# Swapping side chains on an antibody against FliJ

The target is FliJ from Pseudomonadota, a protein of the bacterial flagellar export machinery. The site is a mostly helical surface with an adjoining loop, and the binder is an antibody Fv.

Target sequence: MFDWLRQLLLSAKARRELLEVLEHQAQAAKEQLNESLLLAHTATHPETKVTRLEFAKSKFAELQTIAAEHPRIRLTNEQEVDAAIKLLEEEFAQAGYYAMAEARRRQSVSAHVNLSQEAEKLLAINRERR

Starting design: VH: QVQLQESGPGLVKPSETLSLTCTVSGFSNQVRVIHWVRQAPGKGLEWLGVIHSLGYALYNTPFTSRLTISVDTSKNQFSLKLSSVTAADTAVYYCARDYQSNISHWGQGTLVTVSS VL: EIVLTQSPDFQSVTPKEKVTITCRASQSIGSGFHWYQQKPDQSPKLLIKHGSTLESGIPSRFSGSGSGTDFTLTINSLEAEDAATYYCQQNLQTSYTFGQGTKLEIK

Predicted structure:
Amino acid sequence: MFDWLRQLLLSAKARRELLEVLEHQAQAAKEQLNESLLLAHTATHPETKVTRLEFAKSKFAELQTIAAEHPRIRLTNEQEVDAAIKLLEEEFAQAGYYAMAEARRRQSVSAHVNLSQEAEKLLAINRERR
Amino acid sequence: QVQLQESGPGLVKPSETLSLTCTVSGFSNQVRVIHWVRQAPGKGLEWLGVIHSLGYALYNTPFTSRLTISVDTSKNQFSLKLSSVTAADTAVYYCARDYQSNISHWGQGTLVTVSS
Amino acid sequence: EIVLTQSPDFQSVTPKEKVTITCRASQSIGSGFHWYQQKPDQSPKLLIKHGSTLESGIPSRFSGSGSGTDFTLTINSLEAEDAATYYCQQNLQTSYTFGQGTKLEIK
């Protein structure tokens, strides 16, 4: 077999194997996207809603990146998904969920720091009780 | 004003498939998430599942093998199919809108009786 | 799975009295807790969302309180039209669950 023909066949095989990997990656991202969009609607806590929407956006961006190189992988309902995400973003902003989620995150960080400081104080007291 | 109406046969034979439709009217493009809930005569409420208008559904665990929830956006219709029914599946079936994480707008319900 | 247990199952009450219905969850619930009213031969109606927020159009005699695992629905001055079955519901975790119901009747 000529070297140039062998290189063409090896390149075609490598492209086919890459496409199979990307198809599996895209299927997983599609499932994660769909679940996260549903849970962004139905979750009760603002931090959870924002986290679910941001995760859905991340998976949608991943799918769009793959589709830019491999158009056959593109979602058939891509425009509907994009519209659904934008609607949720607008609704979450109007409801103040981004501000509420940030405030709750700051409270959780503050509580964790306070617990660490109390633990350090307790350890110091125990060392001095000799 | 969003309105939901359940419809389907009132009588289903044992072992057959129960099939229901929820028709959404009014501001139907604002209805993106629908729950299905049932209530056996004289009993409490039982959550069956939820679907996004993009087609993704989640089911109550005991029903995962028998229950299918789907949507046809061109008709503003959500559908429920429950296979292999028994007398225990006799109930009033409701579809209801999820709005701001609450089951807020309920249809009137439709009674399905499973009997020979 | 989160099990919701209501108390009492049934209560016969006099108009104008204060009524208290409780719901206990099998694990801690935050704001993923709600109350529904169902009058005879009607669909359920959302009363109270997120433990304590009244749904629009619900009379102020209804209130909700509680946190963690213990939640309470209160009707401060019962009206005859409040004769119904009341359900608690959680949507913190899929599969969502309802309490078994509390039936209120008027003496």
């Amino acid at each position: 077999m000529f070297d140039w023909l062998r290189q063409l066949l090896l390149s075609a095989k490598a492209r086919r194997e890459l496409l199979e990997v990307l198809e599996h990656q895209a299927q997983a991202a599609k499932e994660q996207l769909n679940e996260s969009l549903l849970l962004a609607h139905t979750a009760t806590h603002p931090e959870t809603k924002v986290t679910r929407l941001e995760f859905a956006k991340s998976k949608f961006a991943e799918l769009q990146t793959i589709a830019a190189e491999h158009p056959r992988i593109r979602l058939t309902n891509e425009q509907e998904v994009d519209a659904a995400i934008k609607l949720l973003e607008e609704e979450f902003a109007q409801a103040g969920y981004y501000a509420m989620a940030e405030a709750r995150r700051r409270q959780s960080v503050s509580a964790h720091v306070n617990l660490s400081q109390e633990a350090e104080k307790l350890l110091a007291i125990n060392r001095e009780r000799r | 004003q969003v309105q939901l109406q359940e419809s389907g046969p009132g009588l289903v034979k044992p072992s057959e498939t129960l099939s229901l439709t929820c028709t959404v009217s009014g501001f139907s493009n604002q209805v993106r998430v629908i729950h299905w809930v049932r209530q056996a005569p004289g009993k409490g409420l039982e959550w069956l599942g939820v679907i996004h208008s993009l087609g993704y559904a989640l089911y109550n665990t005991p029903f995962t093998s028998r229950l299918t929830i789907s949507v046809d956006t061109s008709k503003n219709q959500f559908s429920l199919k429950l296979s292999s029914v028994t007398a225990a599946d006799t109930a009033v079936y409701y579809c209801a809108r999820d709005y701001q994480s609450n089951i807020s707008h309920w249809g009137q319900g439709t009674l399905v009786t499973v009997s020979s | 799975e989160i099990v919701l247990t209501q108390s009492p199952d049934f209560q016969s009450v006099t108009p104008k009295e204060k009524v208290t219905i409780t719901c206990r969850a099998s694990q801690s619930i935050g704001s993923g807790f709600h109350w529904y009213q169902q009058k005879p031969d009607q669909s359920p109606k959302l009363l109270i969302k997120h433990g304590s927020t009244l749904e629009s159009g619900i009379p102020s005699r209804f209130s909700g309180s509680g946190s963690g695992t213990d939640f309470t629905l209160t009707i401060n001055s019962l009206e005859a039209e409040d004769a119904a079955t009341y359900y608690c519901q959680q949507n913190l975790q899929t599969s969502y669950t309802f309490g078994q119901g509390t039936k209120l009747e008027i003496k």

Numbering runs sequentially along each chain. Binder residues are marked VH or VL, and residues without a chain label belong to the target. Every structure here is predicted, and every outcome comes from comparing computed interfaces, with nothing measured. Each step is made on the best design so far, called the reference, and judged against it.

## Step 1: VH Ser101Glu

Q: VH Ser101, in CDR-H3, hydrogen-bonds to target Lys49 and the backbone of His41 and Ala43. Can glutamate take over?

A: The modelled interface deteriorates sharply, and the antibody cannot be placed reliably. Glutamate could in principle pair with lysine, but it is probably too long to sit so close to the target backbone.

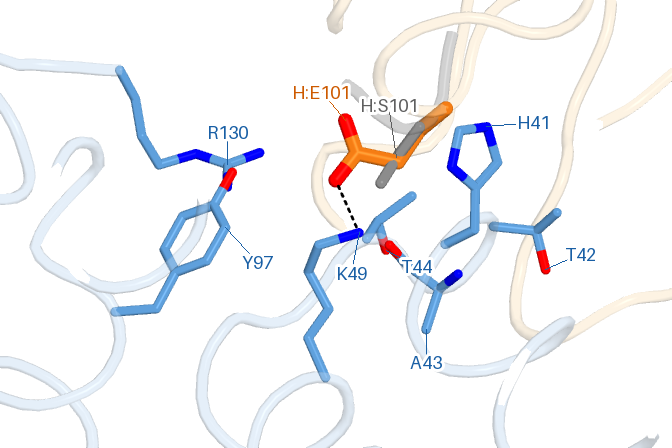
VH Ser101Glu near His41, Ala43 and Lys49, with the old side chain gray, the new one orange and target residues blue. Throughout, dashed lines are the polar contacts of just the one model drawn; the text follows the consensus of the predictions, so the two can differ.

## Step 2: VH Val33Asn + Leu54Trp + Leu58Phe

Q: VH Val33, in CDR-H1, rests against Leu38 and His41. In CDR-H2, VH Leu54 meets Glu80 and Val81, and VH Leu58 meets Leu38. What do an amide and larger rings do here?

A: A large deterioration follows, with no dependable model of the complex. Polarity beside Leu38 or crowding by the rings could be responsible.

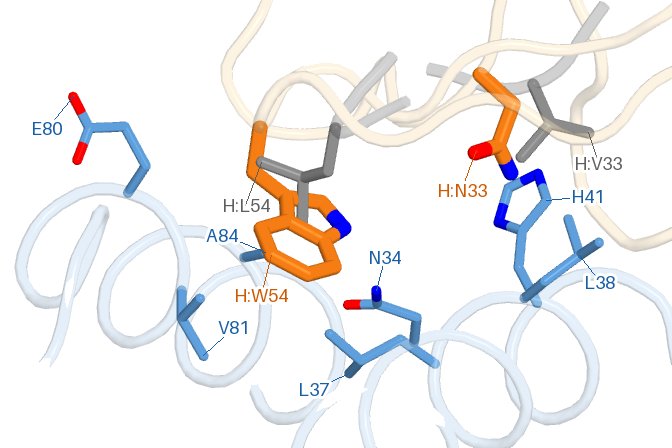
VH Leu54Trp and Val33Asn with Leu38, His41, Glu80 and Val81.

## Step 3: VH Val33Asn + VL Leu92Ser

Q: What if the asparagine beside Leu38 and His41 comes instead with serine replacing VL Leu92, a CDR-L3 residue that grazes His45?

A: Again the modelled interface deteriorates badly, and the docking is uncertain. The shared asparagine is a suspect, though neither step isolates it.

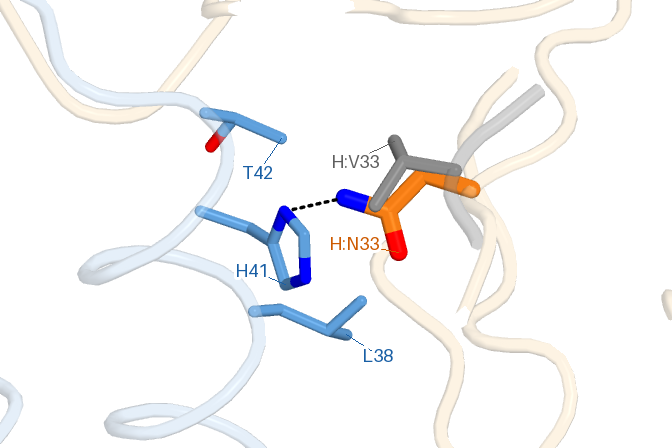
VH Val33Asn beside Leu38, His41 and Thr42.

## Step 4: VH His52Asp + Leu58Ile

Q: VH His52 and VH Leu58 both lean on Leu38 from CDR-H2. How do aspartate and isoleucine fare?

A: The modelled interface improves, making this the reference. VH Asp52 only brushes Asn34 and Leu38, while VH Ile58 reaches Leu39 as well as Leu38. That wider hydrophobic contact may help, but neither swap can be credited alone.

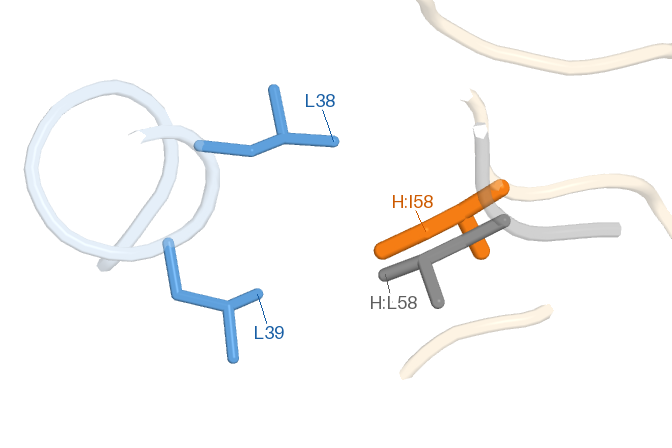
VH Leu58Ile beside Leu38 and Leu39.

## Step 5: VH Val33Tyr + Tyr56His + Ser101Tyr

Q: VH Val33 touches Leu38 and His41, VH Tyr56 lies across Asn34, Glu35 and Leu38, and VH Ser101 bonds to His41, Ala43 and Lys49. Is there room for these rings?

A: The modelled interface deteriorates severely, leaving no trustworthy arrangement. Tyrosine plausibly overfills spaces that suit valine and serine.

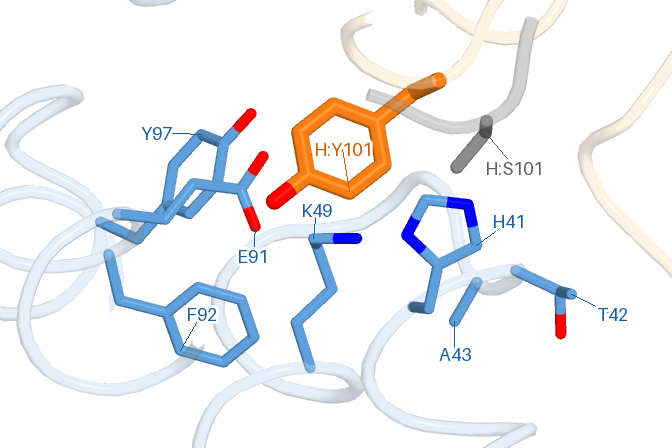
VH Ser101Tyr with His41, Thr42, Ala43 and Lys49.

## Step 6: VH Asp52Ile + Leu54Phe + Tyr56Arg

Q: VH Asp52 skims Asn34 and Leu38, VH Leu54 contacts Glu80 and Val81, and VH Tyr56 covers Asn34, Glu35 and Leu38. What comes of replacing them together?

A: The result is a much poorer modelled interface, despite new contacts. VH Ile52 meets Leu37 and Leu38, VH Phe54 adds Leu37, Ala84 and a backbone hydrogen bond to Asn34, and VH Arg56 forms a salt bridge with Glu35. However, VH position 56 leaves Leu38, and VL Tyr96 loses its hydrogen bond to Thr42. These losses may outweigh the gains.

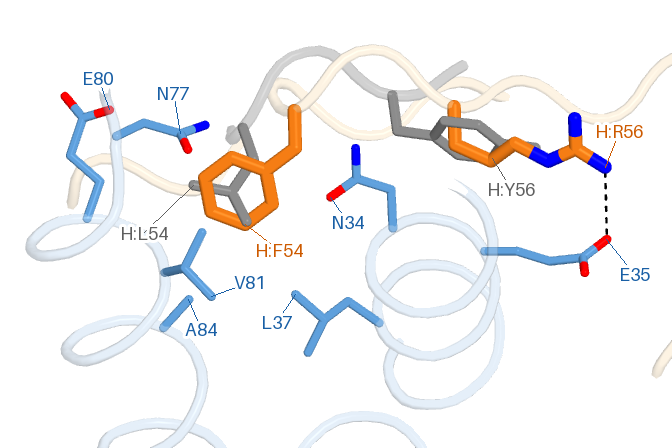
VH Leu54Phe and Tyr56Arg with Asn34, Glu35, Leu37, Glu80 and Val81.

## Step 7: VL Leu92Ser

Q: In the reference, VL Leu92 has no lasting contact with the target. Does serine make a difference?

A: It does: the modelled interface deteriorates greatly. Serine makes no consistent contact either, so the contacts leave this unexplained.

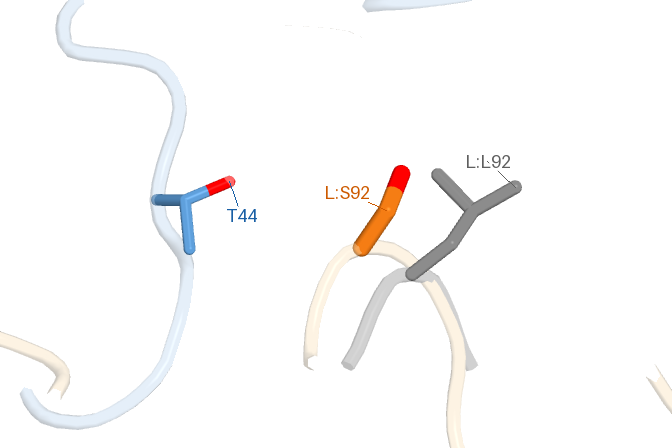
VL Leu92Ser with Thr44.

## Step 8: VH Asp52His + VL Gly30Ser + VL Leu92Ser

Q: VH Asp52 lightly touches Asn34 and Leu38, while VL Gly30, in CDR-L1, and VL Leu92 lack regular partners. What happens when histidine returns alongside the serines?

A: The modelled interface improves, and all three swaps enter the reference. VH His52 nestles against Leu37 and Leu38, VL Ser30 hydrogen-bonds to His45, and VL Ser92 grazes Thr44. VL Ser31 gains a hydrogen bond to Thr44 as VL Tyr96 loses its bond to Thr42. Given step 7, the benefit probably comes from VH His52, VL Ser30 or both.

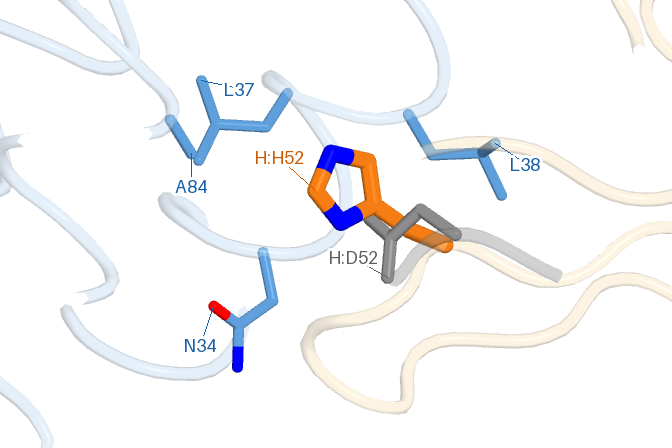
VH Asp52His with Asn34, Leu37 and Leu38.

## Step 9: VH Leu54Glu + VH Ser101Phe + VL Ser92His

Q: VH Leu54 sits against Glu80 and Val81, VH Ser101 bonds to His41, Ala43 and Lys49, and VL Ser92 brushes Thr44. Do an acid and bulkier residues suit them?

A: The modelled interface deteriorates steeply, with no convincing placement. Repulsion from Glu80 and the loss of the VH Ser101 hydroxyl are both plausible causes.

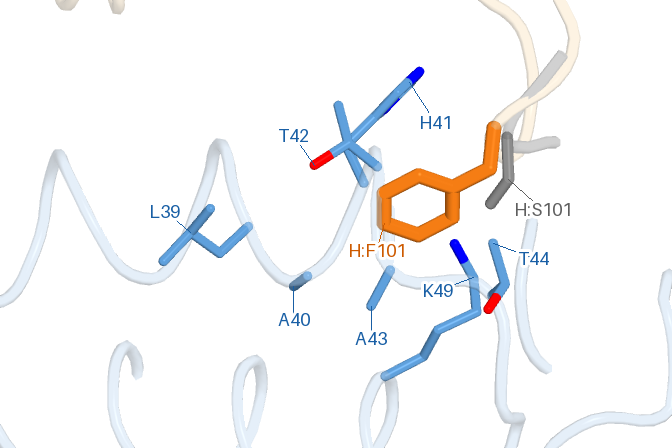
VH Ser101Phe, laid onto the earlier design's pose, near His41, Ala43 and Lys49.

## Step 10: VH Arg32Thr

Q: VH Arg32, in CDR-H1, lies along Ala84 and Leu87. Will threonine serve?

A: The modelled interface deteriorates. VH Thr32 makes no stable contact, although VH Val31 picks up Ala84 and VH His52 bonds to the Asn34 backbone. Threonine seems too short to reproduce arginine's packing.

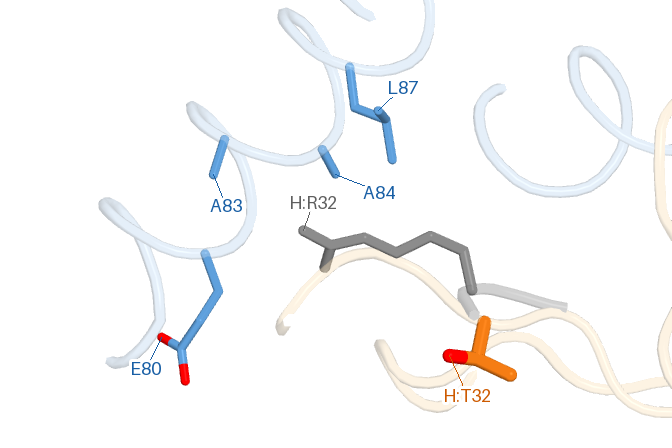
VH Arg32Thr with Ala84 and Leu87.

## Step 11: VH Ile58Val + Ser101Pro

Q: VH Ile58 presses on Leu38, and VH Ser101 bonds to Lys49 and the target backbone. How do valine and proline compare?

A: They give a far poorer modelled interface. VH Val58 hardly reaches Leu38, and VH Pro101 rests on Thr42, Ala43 and Thr44 without serine's bonds. VH His52 also loses Leu37, and VL Ser30 loses His45. Proline has neither a hydroxyl nor a backbone NH, which likely contributes.

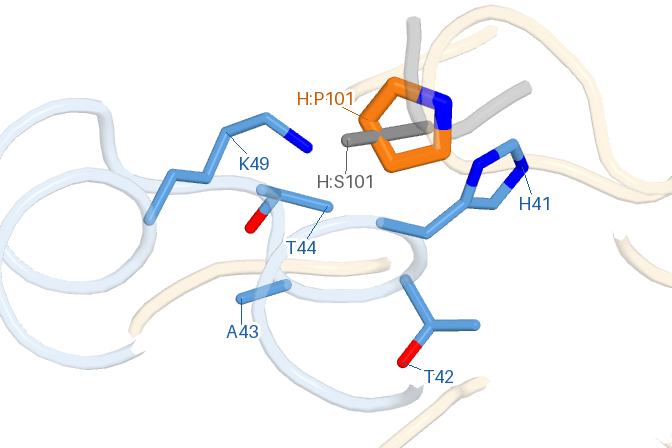
VH Ser101Pro with Thr42, Ala43, Thr44 and Lys49.

## Step 12: VH His52Val

Q: VH His52 contacts Leu37 and Leu38. Does a hydrophobic valine suit those leucines?

A: The modelled interface deteriorates markedly, and no clear binding position emerges. Histidine's reach, flat shape or polarity may matter more than hydrophobicity.

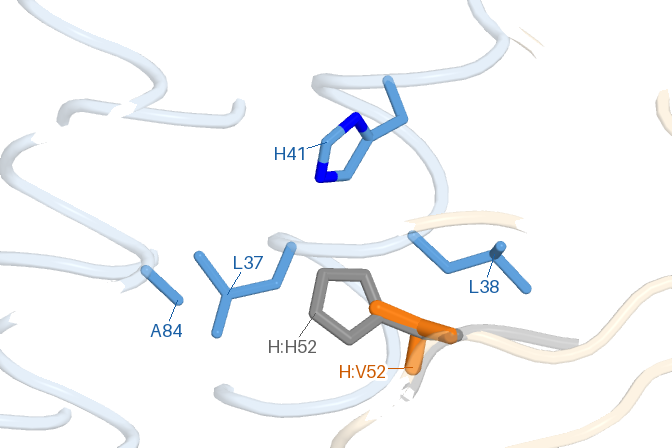
VH His52Val with Leu37, Leu38 and His41.

## Step 13: VH Gln30Val + Val33His

Q: VH Gln30 just reaches Leu87, while VH Val33 fits against Leu38 and His41. What do these CDR-H1 swaps bring?

A: They bring a large deterioration and an unreliable model of the complex. Histidine may be too bulky for valine's space, though its effect is not isolated.

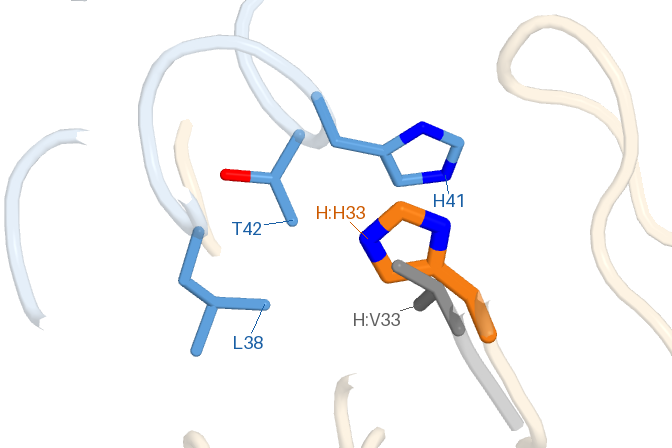
VH Val33His beside Leu38, His41 and Thr42.

## Step 14: VH Arg32Lys + VH Ile58Leu + VL Tyr96Asn

Q: VH Arg32 touches Ala84 and Leu87, VH Ile58 touches Leu38, and VL Tyr96, in CDR-L3, touches Thr42. What if all three change?

A: The modelled interface comes out about level, so the reference stays. VH Leu58 keeps Leu38, but VH Lys32 and VL Asn96 disengage. The antibody shifts, with VH Val31 reaching Ala84 and VH His52 bonding to the Asn34 backbone. The new seating may offset the losses.

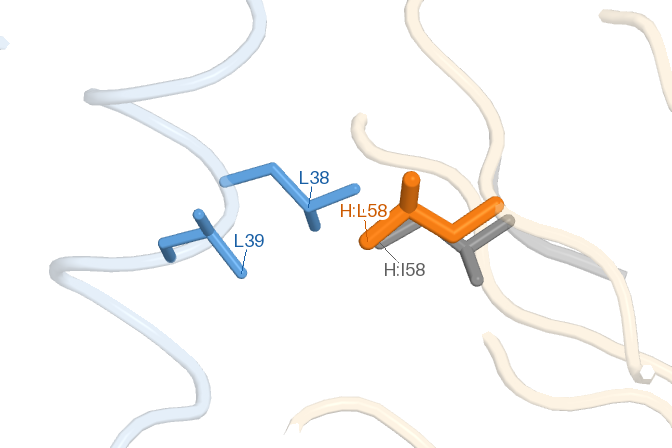
VH Ile58Leu beside Leu38 and Leu39.

## Step 15: VH Val33Ile + His52Pro + Ser101Gly

Q: VH Val33 meets Leu38 and His41, VH His52 meets Leu37 and Leu38, and VH Ser101 bonds to His41, Ala43 and Lys49. Can isoleucine, proline and glycine stand in?

A: The modelled interface deteriorates heavily. VH Ile33 keeps valine's partners, but VH Pro52 loses Leu37 and VH Gly101 merely skims Thr42. The antibody moves, and VH Arg32 leaves Ala84 and Leu87. Serine's missing bonds are again a likely factor.

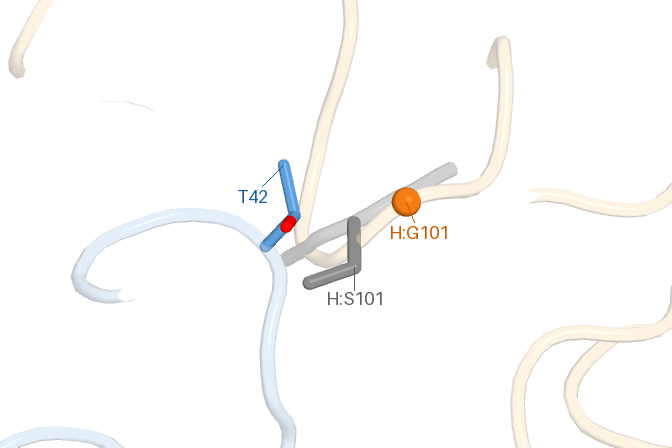
VH Ser101Gly near Thr42, with the old binder laid onto the new pose.

## Step 16: VL Ser92Lys

Q: VL Ser92 makes only glancing contact with Thr44. What does a long, positive lysine do?

A: The modelled interface improves, and lysine joins the reference. It touches Thr44 just as lightly, so the contacts offer no explanation.

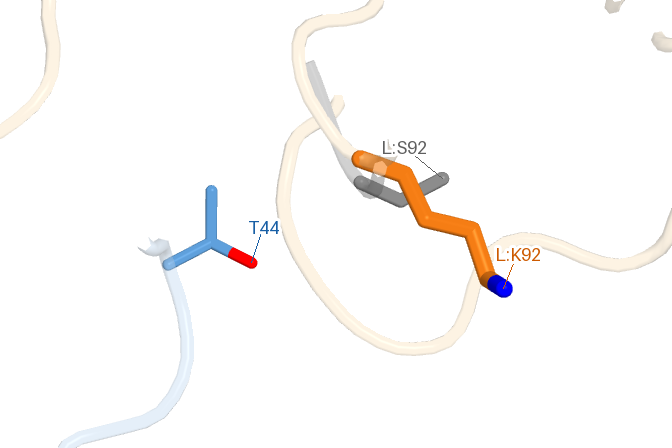
VL Ser92Lys with Thr44.

## Step 17: VH Ser53Met + VL Ser31His

Q: VH Ser53, in CDR-H2, has no regular partner, while VL Ser31 hydrogen-bonds to the Thr44 backbone. How do larger residues fare?

A: With these, the modelled interface deteriorates. VH Met53 finds no partner, and VL His31 packs against and bonds to His45 instead of Thr44. VH Arg32 trades Ala84 for His41. Giving up the backbone bond may be the cost.

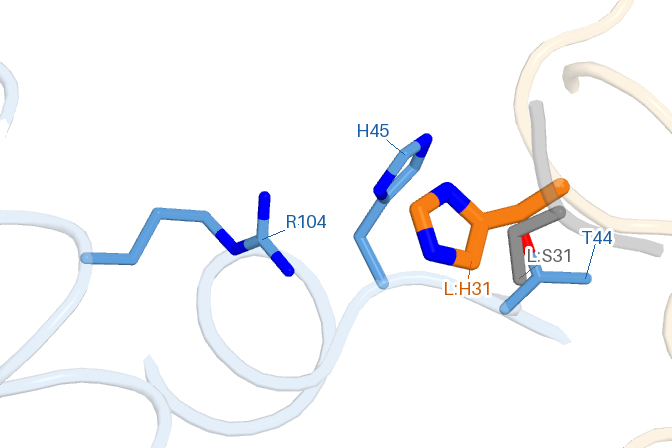
VL Ser31His with Thr44 and His45.

## The final design

The best design is the reference from step 16. It differs from the start by VH Leu58Ile + VL Gly30Ser + VL Leu92Lys, and its modelled interface is far better and confidently predicted.

Final design: VH: QVQLQESGPGLVKPSETLSLTCTVSGFSNQVRVIHWVRQAPGKGLEWLGVIHSLGYAIYNTPFTSRLTISVDTSKNQFSLKLSSVTAADTAVYYCARDYQSNISHWGQGTLVTVSS VL: EIVLTQSPDFQSVTPKEKVTITCRASQSISSGFHWYQQKPDQSPKLLIKHGSTLESGIPSRFSGSGSGTDFTLTINSLEAEDAATYYCQQNKQTSYTFGQGTKLEIK

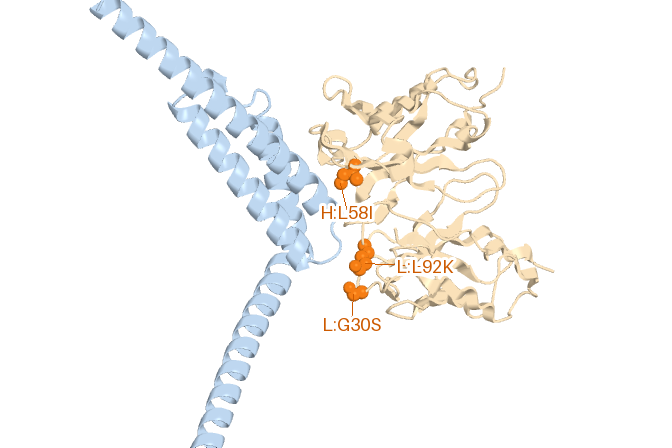
The final complex, with the target pale blue, the binder pale orange and side chains that differ from the start as orange spheres.

## What this target wants

The predictions favor a snug cluster around target Leu38, built from VH Val33, Val50, His52, Tyr56 and Ile58. Flanking it, VH Leu54 covers target Glu80 and Val81, and the long VH Arg32 reaches target Ala84 and Leu87.

Along the target loop, they favor small hydroxyl side chains that bond to backbone: VH Ser101, which also engages target Lys49, and VL Ser31. At VL position 92, leucine and lysine each outperform serine, for reasons the contacts do not reveal.

The models argue against valine at VH position 52, threonine at VH position 32, and replacing VH Ser101. Every variant that changes VH Val33 also fares much worse, though always alongside other swaps. Extra contacts alone are no guarantee of a better predicted interface.